Interviewer: The target is a bacterial ACT domain-containing protein.

Target sequence: MCRQELEGVVLKMVEKSFMVRQVAVFLDNRPGSLAEIARHLANRDINLHALSLAGTRDFETVRLIAADPDACGKALNEAQYHFIETDVLAVEVADKPGGLADVLEIIAQEHLNVEYMYAMVEKKEGFAVIILRVDDPLKACMVLHAKGVKLLAEEDIASL

Starting minibinder: MRPITLDDVKRVARERGIEISTSKAELIYHIMRKQGLPVEEIERVLRRFPRLSMRELLEIASQ

Predicted starting complex, target first:
């Protein structure tokens, strides 16, 4: 393996470390289903930093950022929920007008498509954190990092 | 040989011009992973499953 190939492998490993594990749960579209999962996770002391609900006529998808995604997955398995894990970006934006727009403009200039996004509950002084999923997450990591945009790592999420 | 990923499902859909919502792609991925279906089966599943509702897909995943 030549040095350029080794450096390429190392860069990809580092860029993946700037992604965060999201849990996406598939729920019946019926009254109370969201309350049931929220109570179930609360009863197991699962700390959630972000939650987003996207629904259709037939179905709801709940996207979660948990402080401990392994514990979250275990709790969901115990109740036989259907879920997946997805790698997403946790993007720090200035908590002022234009902060989000600046990030989205970078994404658009690189011809990346935003599939979904939502905000984290916790705020840091002067900053908000946006959970972002795009069609090419590794490219998004590279271009945002190159533009000086801060990405939270999984360790950052765990320590909040 | 390797387990499929969600990105595999999305990539094949894009390459084949199959339009699918993100939530449906995610559930199809979940079903294929649970059933141990290989990457070679993605196109077949994508072409059959768009006619099913998310509820119908969830019922299949519960089996």

Every structure and every change in binding discussed here is predicted, not measured.

What are K34M, M54Q and R55H together likely to do to binding?

Designer: Likely diminish it sharply, with no reliable bound pose predicted. In the starting binder, M54 on helix 4 rests against target F59, while K34 only grazes target H82 and R55 grazes target D28, D58 and F59. A polar glutamine may suit that aromatic ring less well than methionine, but the mutations can't be judged separately.

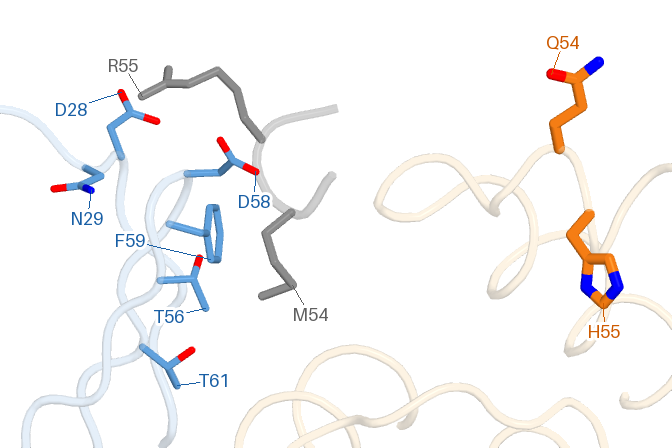
M54Q and R55H laid onto the starting pose near target D28, D58 and F59, with old side chains gray, new ones orange and target residues blue. Throughout, dashed lines are the polar contacts of just the one model drawn; the text follows the consensus of the predictions, so the two can differ.

Interviewer: Would K10Y, H30N and K34R be a step backward for this binder?

Designer: Yes, predicted binding worsens greatly, and the mutant finds no convincing placement. Binder H30, on helix 2, packs against target F26, H82 and I84 and hydrogen-bonds to H82 and the F83 backbone. The smaller asparagine probably can't do both jobs. K10Y also removes the charge that pairs with target E115, so the blame may be shared.

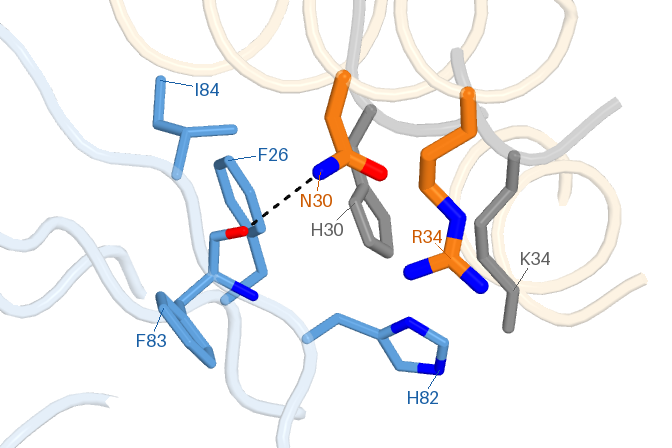
H30N and K34R beside target F26, H82, F83 and I84.

Interviewer: Would L27I with R55Y help or hurt the interaction with the target?

Designer: Hurt badly, by the prediction, which leaves the pose uncertain. Binder L27, on helix 2, sits against the rings of target F26 and F59. Isoleucine is just as hydrophobic but branches closer to the backbone, which may spoil the fit. Tyrosine at 55 also takes away a positive charge near the target's aspartates.

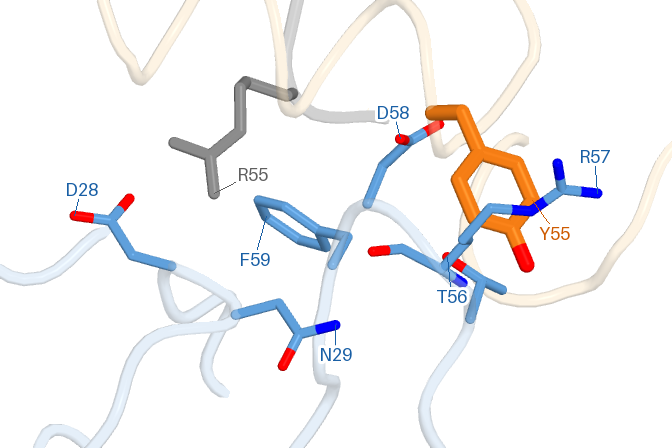
R55Y laid onto the starting pose near target D28, D58 and F59.

Interviewer: What's the likely effect of K10R and L27A?

Designer: They're predicted to weaken binding. Arginine on helix 1 behaves like the lysine, bridging to target E115 while sitting near the like charge of target R133. Alanine at 27 still meets target F26 but no longer reaches F59. Binder L58 gains contact with F26, and binder A61 loses target H82. The shortened side chain at 27 is the more plausible cause.

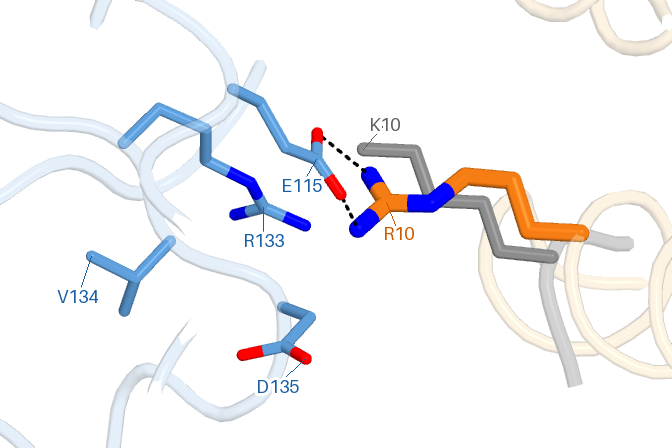
K10R near target E115 and R133.

Interviewer: Would D7Q, L27F and S53L set the binder back?

Designer: Yes, a long way in the prediction, with no dependable docking. Binder D7, on helix 1, forms a salt bridge with target R133 that neutral glutamine can't make. Phenylalanine at 27 may be too bulky against target F26 and F59. Binder S53, in a loop, only brushes target D58, so its contacts say little.

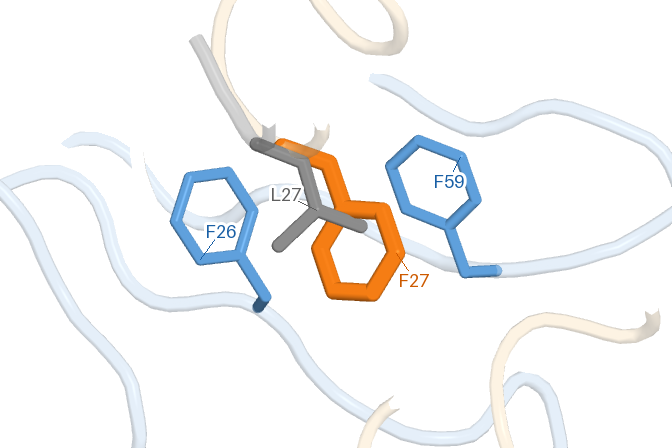
L27F against target F26 and F59.

Interviewer: Would L58V and A61N help or hurt?

Designer: They're predicted to hurt severely, leaving no clear binding mode. Both lie on helix 4, where L58 packs against target F59 and H82, and A61 against H82. Valine has less reach and is less comfortable in a helix, while asparagine puts a larger, polar group where a methyl fits. Either could disturb the packing.

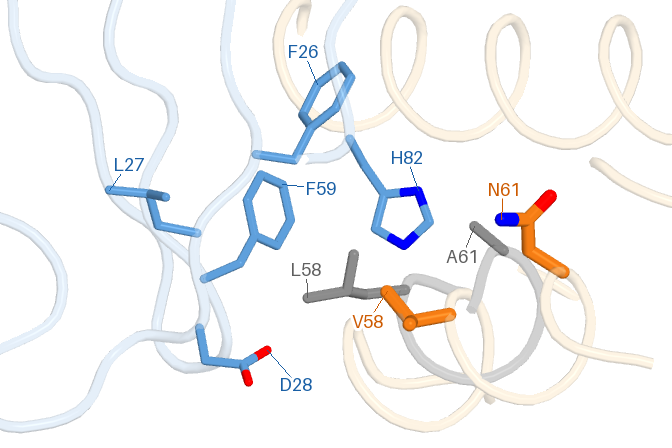
L58V and A61N near target F26, F59 and H82.

Interviewer: What are K10W, T22N and A61T likely to do?

Designer: They're expected to reduce binding. Asparagine at 22, on helix 2, keeps threonine's contact with target Y116 and adds a hydrogen bond to the target E115 backbone. But tryptophan at 10 merely skims E115, and threonine at 61 loses steady contact. Binder M54 also leaves target F59, and binder S62 loses its hydrogen bond to target H82. The losses seem to outweigh the gain.

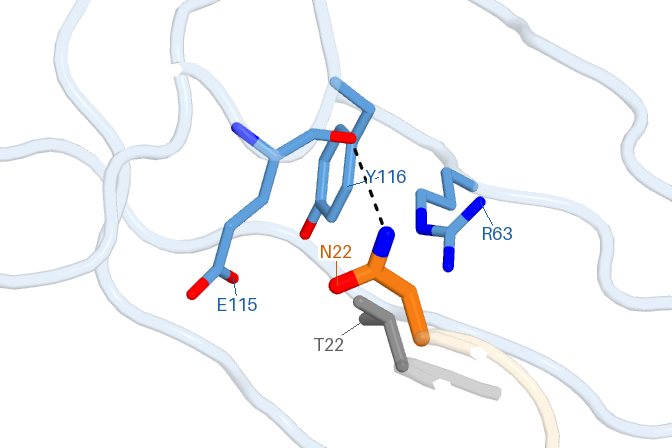
T22N beside target E115 and Y116.

Interviewer: Would S23Q with R55F be a step backward?

Designer: Yes, modelled binding worsens. Binder S23, on helix 2, hydrogen-bonds to target T61. Glutamine keeps that bond, adds another to the target A54 backbone and packs against target F59, so those contacts don't explain the decline. Phenylalanine at 55 makes no lasting contact, and perhaps the arginine matters more than its light touch suggests.

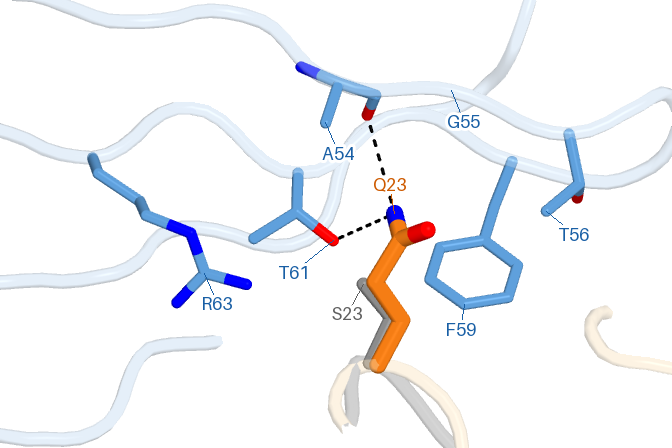
S23Q among target A54, F59 and T61.

Interviewer: Would K34M and R55L help or hurt the interaction?

Designer: Hurt, and heavily, as no trustworthy complex is predicted. The original side chains hardly meet the target, so their contacts don't account for this. Both mutations remove positive charge, which might matter near target D28 and D58. It also shows that the first mutant's collapse needn't have come from M54Q.

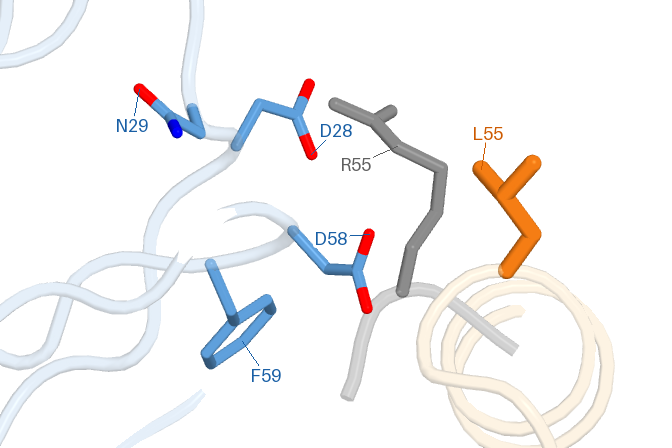
R55L laid onto the starting pose near target D28, D58 and F59.

Interviewer: What would you expect from L6E, L27A and R55K?

Designer: Binding is expected to weaken. L6, on helix 1, lightly touches target I84, T86 and R133. Glutamate there bridges to R133 but lands near the like-charged target E115. Alanine at 27 scarcely reaches target F26, lysine at 55 has no stable contact, and binder A61 again loses target H82. Both L27A mutants thin out the aromatic packing, which may explain their shared decline.

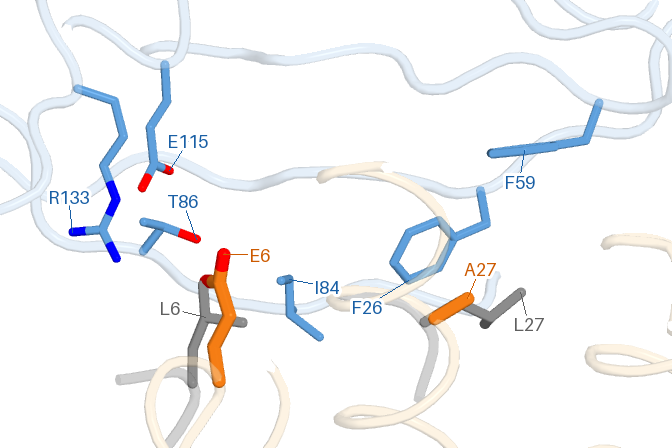
L6E and L27A with target F26, F59, E115 and R133.

Interviewer: Would L27R and S62V be a step backward?

Designer: Yes, a large one, with the predicted pose no longer credible. Arginine brings a long, charged side chain to the spot where leucine meets target F26 and F59. On helix 4, valine lacks the hydroxyl with which S62 hydrogen-bonds to target H82. Both are plausible costs.

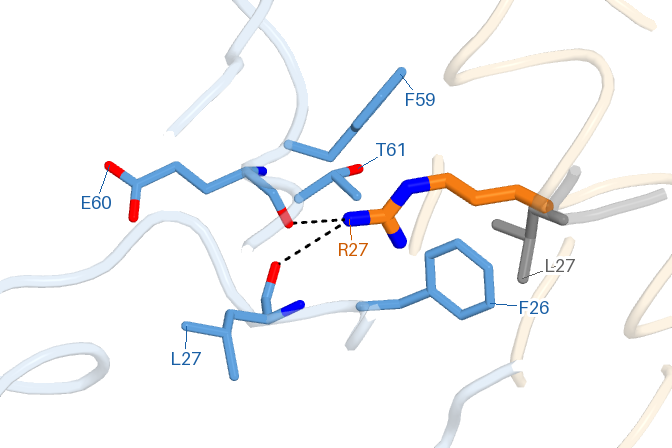
L27R near target F26 and F59.

Interviewer: Would S23V with L27I help or hurt?

Designer: Hurt greatly, in the prediction, and no firm pose emerges. Valine can't make serine's hydrogen bond to target T61, and both mutations put beta-branched residues into helix 2. Both L27I mutants lose their pose, which suggests leucine's shape matters, though isoleucine never appears alone.

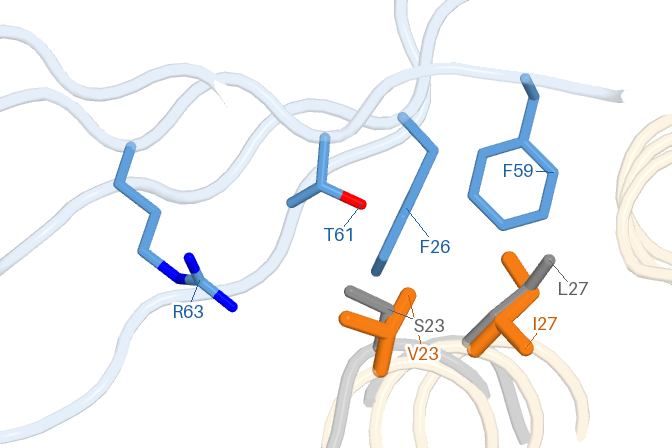
S23V and L27I facing target F26, F59 and T61.

Interviewer: What are D7W and E26H likely to do to binding?

Designer: Likely diminish it drastically, with the prediction leaving the binder's placement unresolved. D7 pairs with target R133, and binder E26, on helix 2, pairs with target R63 while packing against target F26 and I84. Neither replacement is acidic, so both arginines are probably left without their partners.

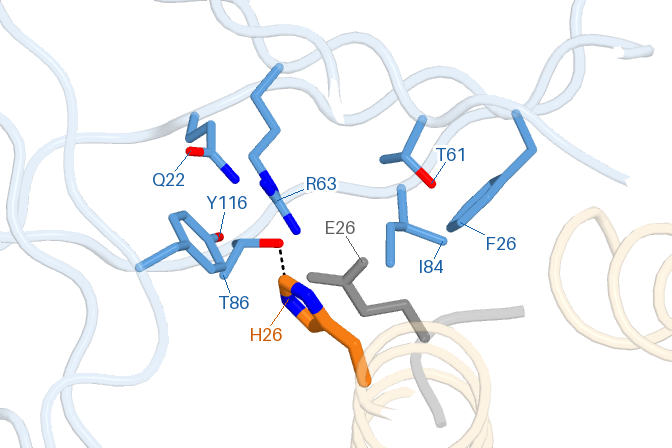
E26H near target F26, R63 and I84.

Interviewer: Would D7G and S62Q set the design back?

Designer: Yes, predicted binding falls steeply, without a well-defined complex. Glycine can't bridge to target R133 and may loosen helix 1. Glutamine can hydrogen-bond, but may be too long to meet target H82 as serine does. Every mutant lacking the acid at 7 has lost its pose, though always with other mutations present.

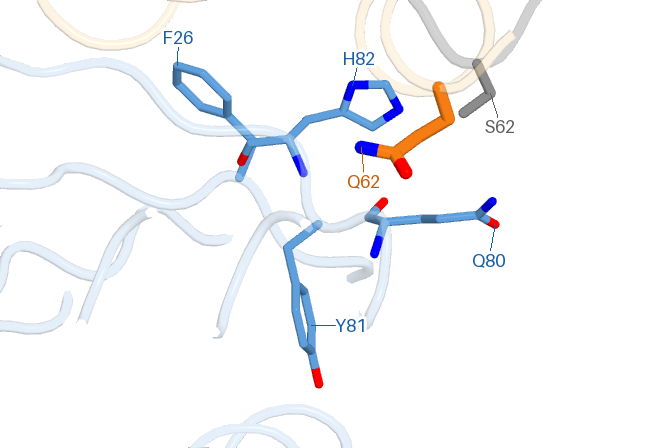
S62Q laid onto the starting pose near target F26 and H82.

Interviewer: Would K10Q and S23E help or hurt the interaction?

Designer: Help, according to the prediction, and this mutant replaces the starting design as the current lead. Glutamine at 10 gives up the salt bridge to target E115 but hydrogen-bonds to both E115 and R133, presumably easing the repulsion lysine meets from that arginine. Glutamate at 23 trades serine's hydrogen bond for packing against target A54 and T61 and a salt bridge with target R63. The similarly sized glutamine makes no such bridge, so charge may be what counts, but neither mutation can take sole credit.

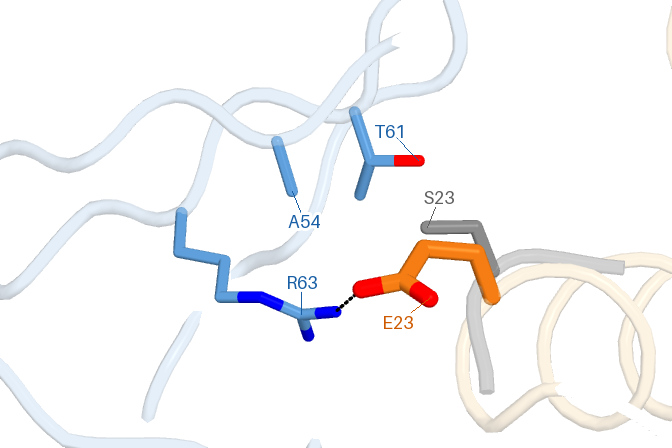
S23E with target A54, T61 and R63.

Interviewer: What are D7E, I20V and T22V likely to do to the current lead's binding?

Designer: They're predicted to enhance it, so all three are kept along with K10Q and S23E. Glutamate at 7 preserves the salt bridge to target R133 with a longer side chain that generally suits helices better. Valine swaps the hydroxyl of T22 for a methyl and packs against target E115 as well as Y116, perhaps a snugger fit. Loop position 20 has no persistent target contact either way. The gain belongs to the group.

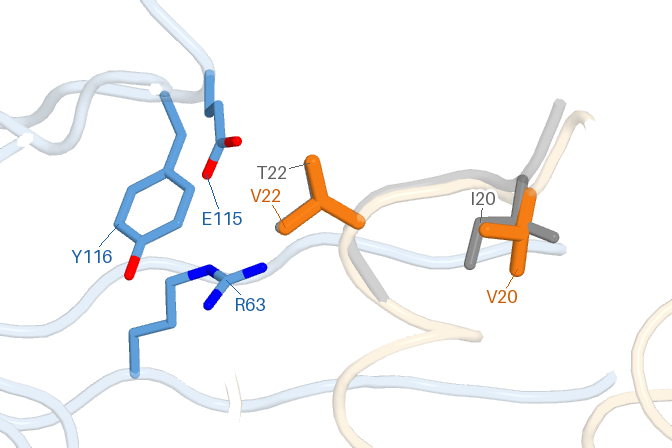
T22V and I20V, with target R63, E115 and Y116.

Interviewer: Which design comes out best overall?

Designer: That one, carrying D7E, K10Q, I20V, T22V and S23E. Its predicted binding is far better than the start's, and its interface is confidently modelled. Here binder Q10 keeps its hydrogen bond to target E115, though the one to R133 doesn't persist. Binder K34 now packs against target H82, and binder R55 forms a salt bridge with target D28.

Final sequence: MRPITLEDVQRVARERGIEVSVEKAELIYHIMRKQGLPVEEIERVLRRFPRLSMRELLEIASQ

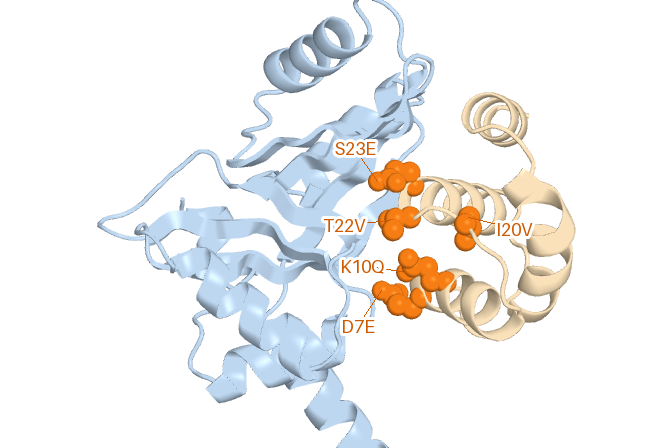
The whole final complex, with the target pale blue, the binder pale orange and side chains that differ from the start as orange spheres.

Interviewer: What does this target want from a binder?

Designer: The predictions favor close packing over the target's F26, F59, I84 and H82. Binder helix 2 supplies L27, Y29 and H30, with the histidine also hydrogen-bonding. Helix 4 supplies hydrophobic M54 and L58, a small alanine at 61 and a serine hydroxyl at 62.

Around that patch, they favor acids at binder positions 23 and 26 for target R63, and at 7 for target R133. Position 10 appears to suit a neutral, polar side chain between the target's opposite charges, and position 22 a small hydrophobic one against target Y116. K34 and R55 look worth keeping.

They disfavor shrinking, enlarging, rebranching or charging binder L27, removing those acids, replacing H30, and putting larger side chains at 61 or 62. Since every mutant combines mutations, each of these preferences is an inference.